Side-chain requirements of a minibinder for a Desulfovibrionaceae shikimate kinase

This site on shikimate kinase from Desulfovibrionaceae mixes two kinds of chemistry. A tryptophan and a patch of valines and leucines offer nonpolar surface, but they lie among arginines and glutamates, which are costly to remove from water without a polar partner. A binder must cover the nonpolar surface while accommodating the charges around it. The structures and binding effects described here are inferred by computation, not observed in experiments.

Target sequence: MELHMNIFLIGPRACGKTRIGRLLANSLGAEFVDTDHFFVDMVGMEIAPYVERYGWEGFREMETEALASVSTGGRRVIGCGGGIVLRESNRAILASGVAVYLKTAPEVLVHRLQRDPHEAQRPSLTGHSVVDEVASVLSERAALYEGCADIIAPEGEPDDIVKFIKREILLLS

Starting binder, 67 residues with three helices: SREAEGRASFAAILEVIYGGDPNDEEGVDQLARAFDVLARRNGLPPYEELTDEQFSKSLHDFIYDLL

The two are predicted to dock like this:
Amino acid sequence: MELHMNIFLIGPRACGKTRIGRLLANSLGAEFVDTDHFFVDMVGMEIAPYVERYGWEGFREMETEALASVSTGGRRVIGCGGGIVLRESNRAILASGVAVYLKTAPEVLVHRLQRDPHEAQRPSLTGHSVVDEVASVLSERAALYEGCADIIAPEGEPDDIVKFIKREILLLS
Amino acid sequence: SREAEGRASFAAILEVIYGGDPNDEEGVDQLARAFDVLARRNGLPPYEELTDEQFSKSLHDFIYDLL
């Protein structure tokens, strides 16, 4: 299979975009680019200090510039920052290629916060635990990811996810 | 205290969302400052001074931006 368009991997942080992206790109003989890493290289500072200095709106504006920049070459696998789907101009860029949503179940992220799965031993210190907020946000965000996606890849072993994506790309052509 | 609760929340975010060390004080400090940028944009004081309701809503919005 020869790649003629960009493949955009979308989903929340920790969904495996970098790991799957590198494997997929390697399998296709394409370059892998990560928008967060490209952002850091482009602006010369890490994202958190950037937000502190320029605000979240400043970050989102520059994130769009990073996405646009990595997209101009075509024929890349692009791991997108989790919030890329929040902005309409970014969603338009995703539509120029094949968008693949790496769907991570909310319970997987919840499990990572619980150190002992036999005991729910991490009670909320604030009455509103980070785990509850992550689950809430993922529920709200899922429609955006699904709406942007040409392919929704289920969880699985990395090689199986890559095979699935490649098969789905062929079916689209 | 709100400070202790906030820092615990930022440590949890660092671990769950970023896969980082929840004891990384520098990483927690960076998240706290990014959180306060959001709070300030909404006319709110630093996280240490937020009411329970203010903190809960701001935390939701912050996680929304991070995920």

At the outset, binder helix 1 lies against target Arg13, Leu113, Thr126 and Val130, and helix 2 meets target Val51, Glu52 and Glu57. Helix 3 and the C-terminus reach from target Trp56 and Arg60 to the target helix bearing Val137 and Arg141. Each step mutates the reference, meaning the best binder so far, and is compared with it. Mutations carry forward only when the variant becomes the reference.

In step 1, Gln30Arg gives a binder predicted to be on par with the reference. The helix 2 glutamine only grazes target Ala48 and Pro49, and the arginine finds no lasting partner, so little is lost or gained.

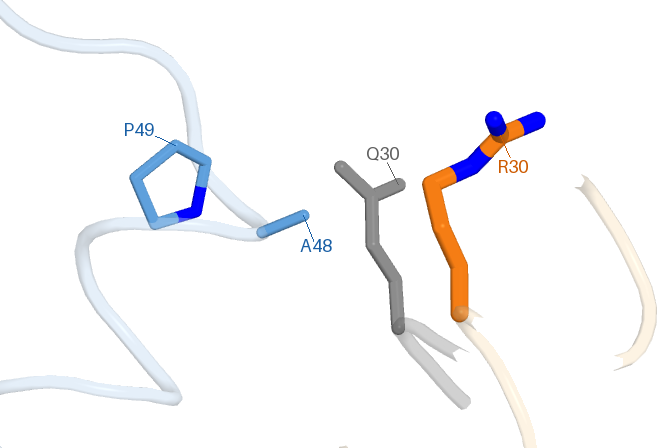
Binder Gln30Arg beside target Ala48 and Pro49, with the old side chain in gray, the new one in orange and target residues in blue. The close-ups each come from a single predicted structure, whose polar contacts are dashed; the description keeps to bonds found in a majority of the models.

According to the model, Glu5Gln in step 2 likely has no effect on binding. The helix 1 glutamate rests against target Thr126, whereas its neutral counterpart makes only marginal contact. Neither the charge nor the closer packing appears important.

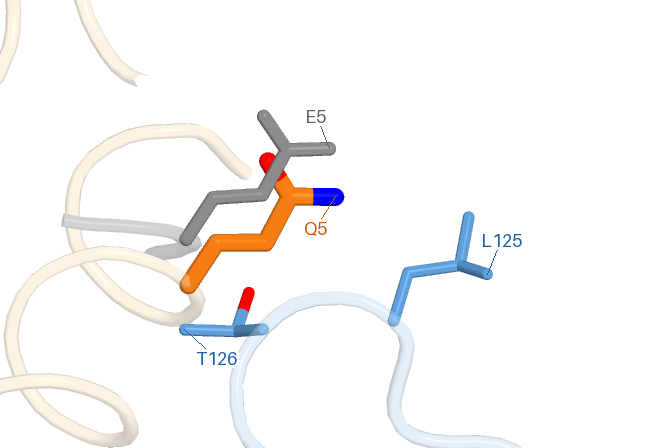
Binder Glu5Gln with target Leu125 and Thr126.

Step 3 introduces Tyr18Glu; relative to the reference, predicted binding is essentially unchanged. The tyrosine, on helix 1, lies against target Arg13. Glutamate could in principle pair with that arginine, but it hardly reaches it and forms no salt bridge.

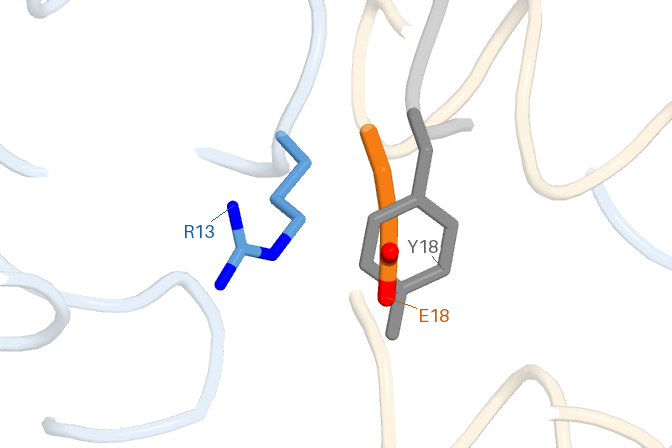
Binder Tyr18Glu with target Arg13.

For Asp65Gln in step 4, the computed binding outlook is strongly positive. Both residues, on helix 3, contact target Trp56 and hydrogen-bond through their backbone to target Arg60. Glutamine adds a side-chain hydrogen bond to Arg60, and binder Leu67 gains a backbone-to-backbone hydrogen bond with target Arg13. The extra methylene probably brings the amide within reach of a partner that aspartate misses despite its complementary charge. This variant becomes the reference.

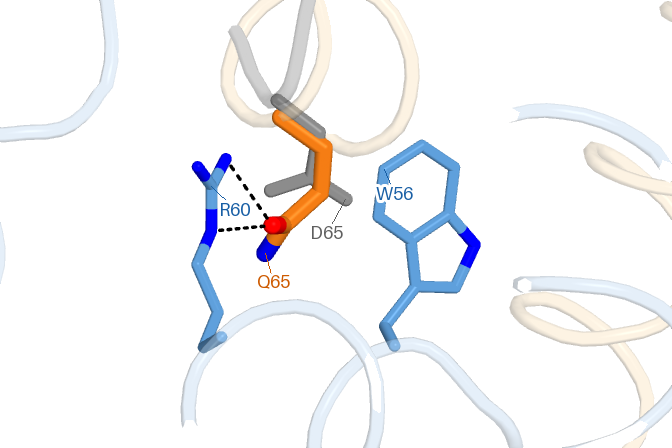
Binder Asp65Gln with target Trp56 and Arg60.

In step 5, Ala8Thr is predicted to give a poorer binder than the reference. The helix 1 alanine sits against target Thr126, while threonine meets target Arg122 instead. Binder Ser56 now contacts and hydrogen-bonds to target Thr126, and binder Leu59 leaves target Glu133. The branched side chain may disturb the local fit, although these exchanges do not clearly explain the decline.

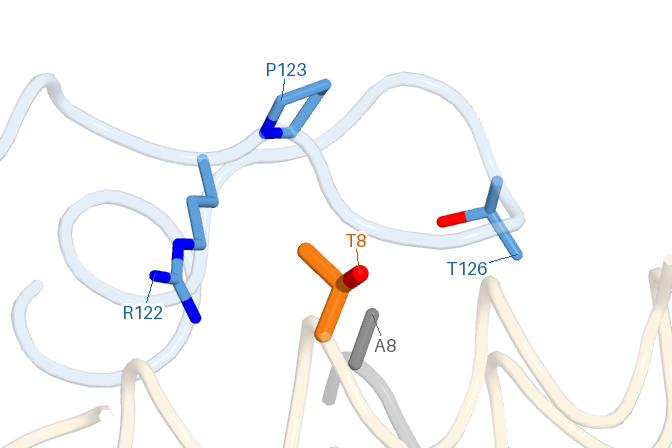
Binder Ala8Thr with target Arg122, Pro123 and Thr126.

The model indicates that Ala34Met in step 6 likely enhances binding. Alanine at this helix 2 position offers only a backbone hydrogen bond to target Trp56. Methionine keeps that bond and extends over target Ala48, Val51 and Trp56. Nearby, binder Gln30 settles against target Ala48, and binder Val37 shifts from target Glu52 to Gly55 and Trp56. The flexible nonpolar side chain seems to fill vacant space, outweighing the contacts lost between binder Ile17 and target Arg13 and between binder Leu59 and target Glu133. Met34 joins Gln65 in the reference.

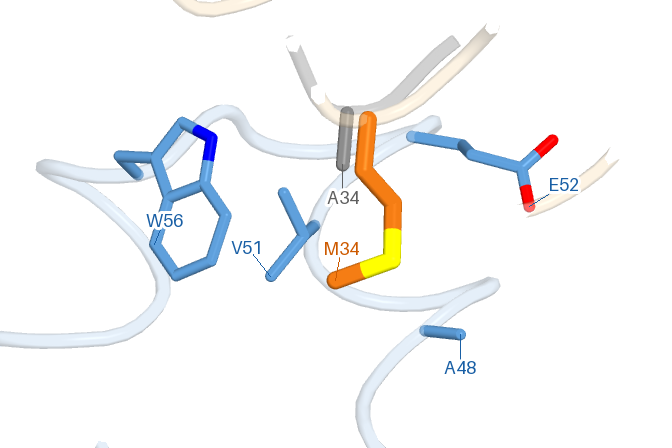
Binder Ala34Met with target Ala48, Val51, Glu52 and Trp56.

Step 7 introduces Val37Ser; predicted binding deteriorates. Valine on helix 2 covers target Gly55 and Trp56, and serine trades that packing for a hydrogen bond to the backbone of target Val51. The salt bridge from binder Arg41 to target Glu57 also disappears, though contacts form elsewhere with target Arg13 and Arg141. Serine is plausibly too small to cover this surface, and valine stays.

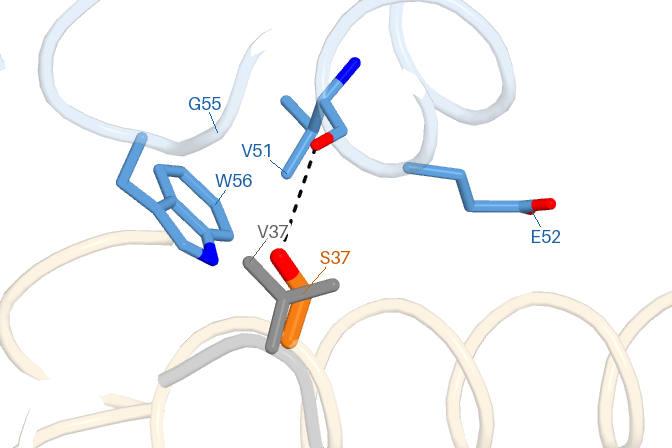
Binder Val37Ser with target Val51, Glu52, Gly55 and Trp56.

For Glu5Ala in step 8, the predicted outlook is neutral. In the current reference the glutamate has no stable partner, and alanine merely brushes target Leu125. Binder His60 loses its contact with target Val137 at no evident cost. Together with step 2, this suggests that position 5 contributes little.

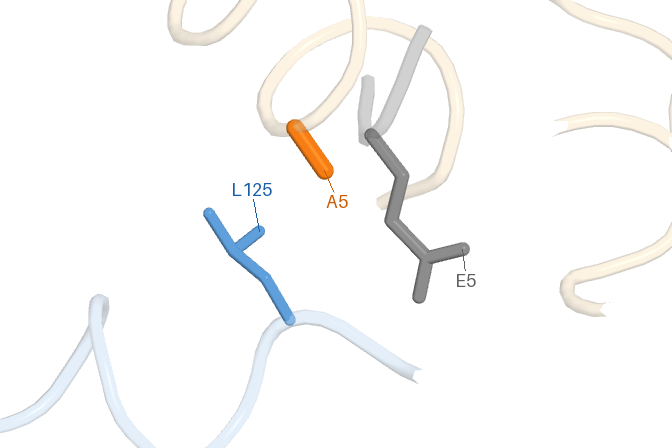
Binder Glu5Ala with target Leu125.

In step 9, Glu15His yields a binder expected to match the reference. A glancing contact from helix 1 to target Leu113 gives way to equally faint ones with target Arg112, Asp116 and Glu119, as befits a position at the rim of the interface.

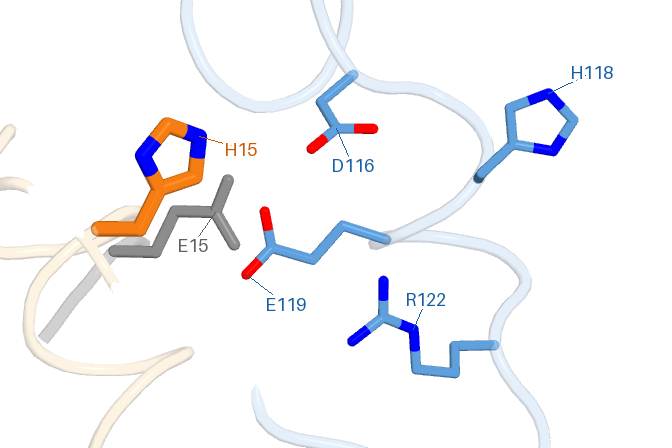
Binder Glu15His with target Asp116, His118, Glu119 and Arg122.

As modelled, Gln65Arg in step 10 likely diminishes binding. Arginine preserves the contact with target Trp56 and the backbone hydrogen bond to target Arg60, but loses the side-chain bond and brings a like charge near that residue. Aspartate and arginine both lack this bond and both rank below glutamine, which points to hydrogen-bond geometry more than to charge alone. Gln65 is retained.

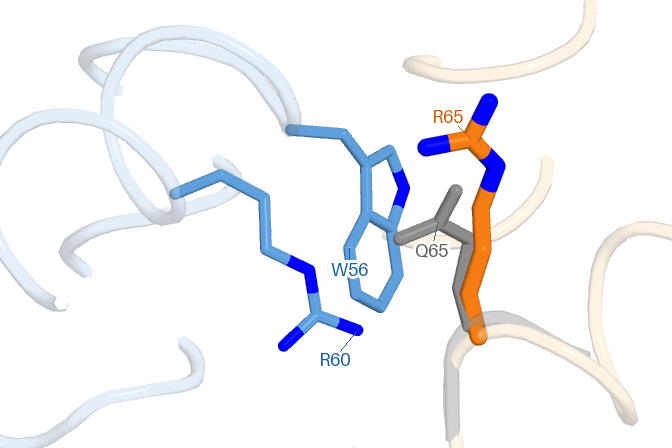
Binder Gln65Arg with target Trp56 and Arg60.

Step 11 introduces Ala11Lys; computed binding stays level with the reference. Neither side chain engages the target consistently from this helix 1 position. A backbone hydrogen bond appears from binder Leu66 to target Arg13, without a discernible benefit.

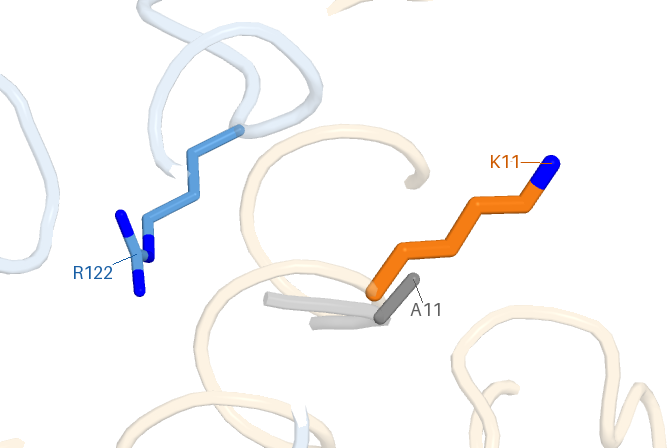
Binder Ala11Lys with target Arg122.

For Arg41Glu together with Tyr64Ala in step 12, the predicted outlook is positive. On helix 2, the arginine's salt bridge to target Glu57 is lost, but glutamate lies against target Gly55 and Trp56 and hydrogen-bonds to the Trp56 backbone. Backbone NH groups near the start of a helix are often good partners for a carboxylate, which may apply here. On helix 3, alanine gives up the tyrosine's contact with target Leu86 while still touching target Val137 and keeping the backbone hydrogen bond to target Arg141. Hydrogen bonds also form from binder Gln30 to target Glu52 and from the binder Leu66 backbone to target Arg13. The gain cannot be assigned to either mutation alone, and both enter the reference.

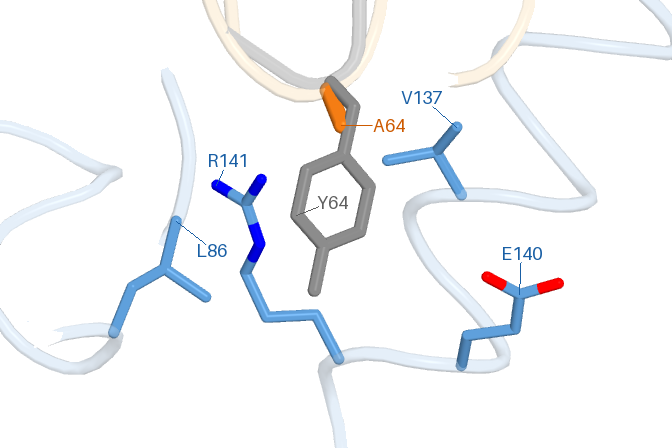
Binder Tyr64Ala with target Leu86, Val137, Glu140 and Arg141.

In step 13, Ser9Ala with Gly20Glu gives a binder predicted to be comparable to the reference. Serine and alanine on helix 1 both skim target Thr126 and Val130, and binder position 20, in a loop, has no persistent target contact with either residue.

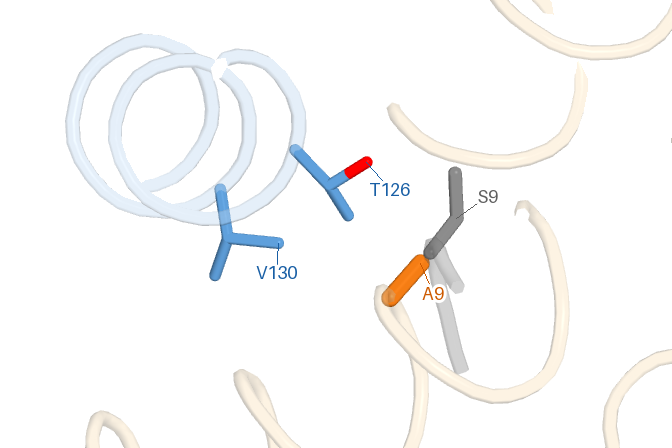
Binder Ser9Ala with target Thr126 and Val130.

The model suggests that Val37Thr in step 14 leaves binding about the same. Threonine has nearly the shape of valine and maintains the packing against target Gly55 and Trp56. Because it carries a hydroxyl as serine does, the decline in step 7 more likely reflects lost bulk than added polarity. The reference keeps valine.

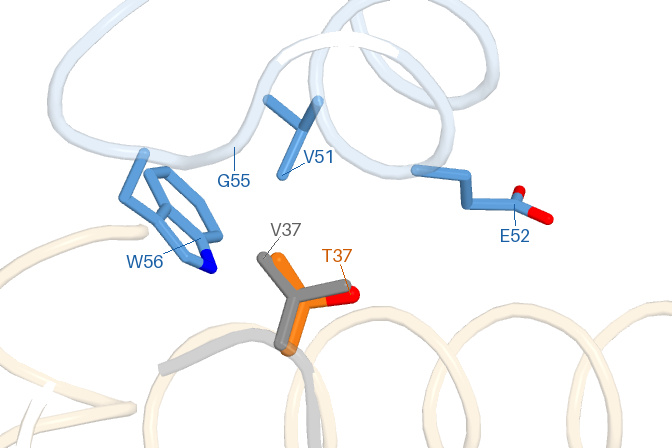
Binder Val37Thr with target Val51, Glu52, Gly55 and Trp56.

Step 15 combines Gln30Phe and His60Tyr; predicted binding weakens relative to the reference. Phenylalanine still touches target Ala48 but cannot reproduce the glutamine's hydrogen bond to target Glu52. On helix 3, histidine hydrogen-bonds to both target Glu133 and Glu140, whereas tyrosine keeps the bond to Glu140 only, along with the packing on target Ser136 and Val137. Packing is also lost between binder Arg33 and target Glu52 and between binder Ala64 and target Val137. Depriving the carboxylates of donors is a plausible cause, but the share of each mutation is unresolved.

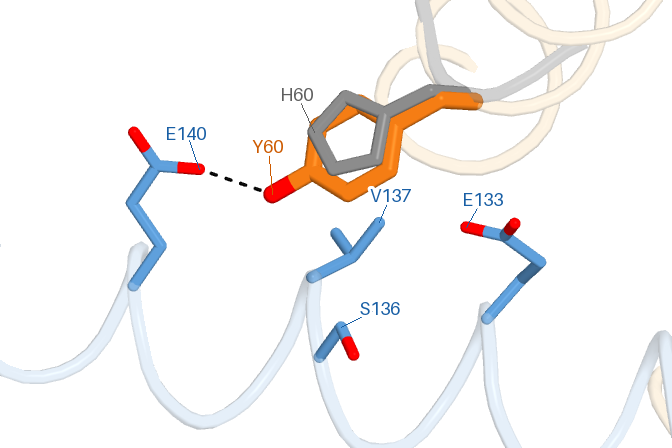
Binder His60Tyr with target Glu133, Ser136, Val137 and Glu140.

For Val16Ile in step 16, the modelled outlook is neutral. The helix 1 valine lightly touches target Leu113 and Val131, while isoleucine sits more fully against target Leu113 and Val130. The contacts do not explain why this closer packing brings no advantage.

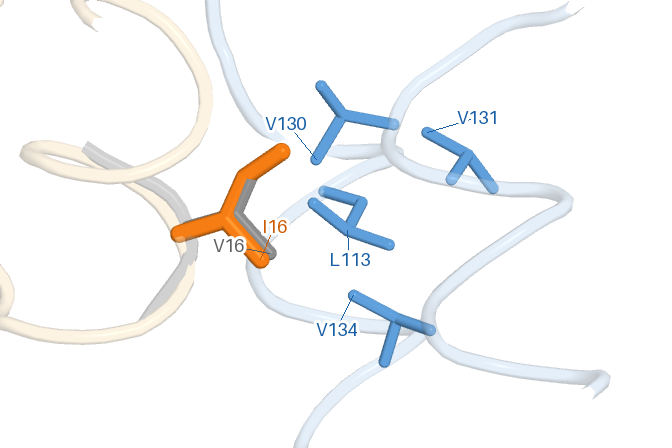
Binder Val16Ile, with the old binder superposed on the new pose, beside target Leu113, Val130, Val131 and Val134.

In step 17, Arg33Val is expected to make a poorer binder than the reference. The helix 2 arginine both lies along target Glu52 and forms a salt bridge with it. Valine preserves only the packing, and the hydrogen bond from binder Gln30 to the same glutamate also disappears. Nonpolar contact appears to be an inadequate substitute for polar partners at this carboxylate.

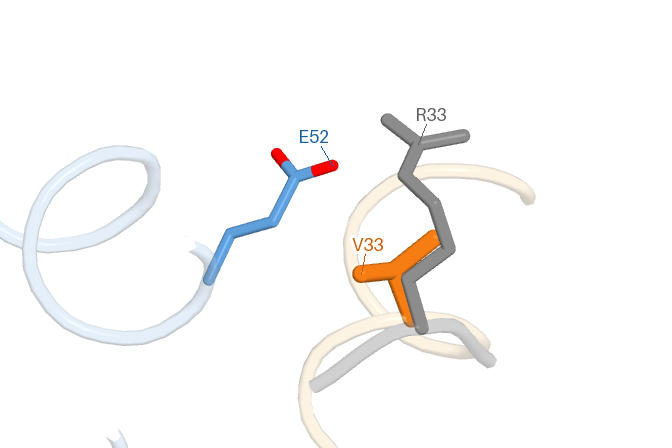
Binder Arg33Val with target Glu52.

According to the model, Ile13Phe with Glu41Leu in step 18 likely diminishes binding by a large margin. Isoleucine on helix 1 rests on target Val130, which the bulkier phenylalanine scarcely contacts. Leucine loses both the glutamate's packing against target Gly55 and Trp56 and its hydrogen bond to the Trp56 backbone. Binder Ile17 also leaves target Val134, and binder Gln30 no longer bonds to target Glu52. Both helices seem to be less well seated, and either mutation or both may be responsible.

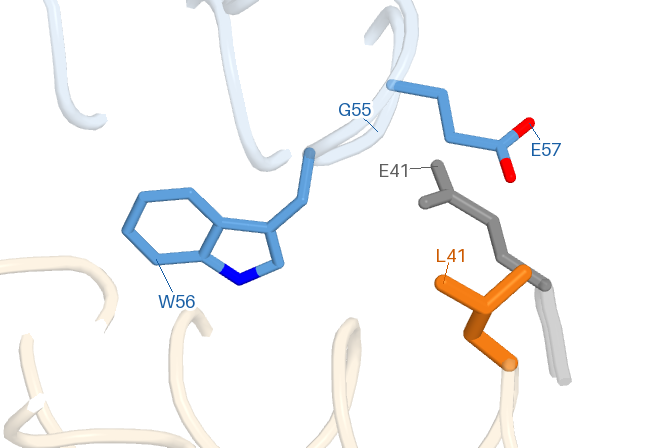
Binder Glu41Leu with target Gly55, Trp56 and Glu57.

The best design overall is the reference established in step 12, which carries Ala34Met, Arg41Glu, Tyr64Ala and Asp65Gln. It is predicted to bind far better than the starting design, and its interface is modelled with confidence.

Final binder sequence: SREAEGRASFAAILEVIYGGDPNDEEGVDQLARMFDVLARENGLPPYEELTDEQFSKSLHDFIAQLL

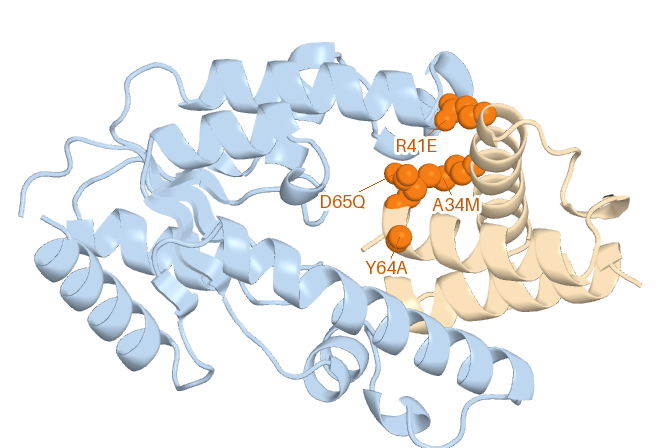
The final complex, with the target in pale blue, the binder in pale orange and the side chains that differ from the start as orange spheres.

The predictions favor a binder that surrounds target Trp56 and supplies polar partners to the charged residues beside it. Single mutations give the clearest evidence. Binder position 65 does best with glutamine, which reaches target Arg60, and position 34 with a long nonpolar side chain such as methionine. Binder position 37 suits a β-branched valine or threonine, and position 33 an arginine paired with target Glu52.

Paired mutations give weaker support for binder Glu41 against the target Trp56 backbone, binder Gln30 and His60 as donors to target glutamates, binder Ile13 on target Val130, and a small residue at binder position 64. In the modelled complex, binder Leu38, Phe62 and Leu66 also contact target Trp56, and binder Ile63 and Leu67 cover target Val134 and Val137, although these positions are not varied.

The predictions disfavor aspartate or arginine at binder position 65, serine at 37, valine at 33 and threonine at 8, as well as the pairs Phe30 with Tyr60 and Phe13 with Leu41. The substitutions tried at binder positions 5, 9, 11, 15, 16, 18 and 20 make little difference. Across the site, predicted binding appears to depend more on whether a side chain has the length and shape to reach its partner than on charge or hydrophobicity alone.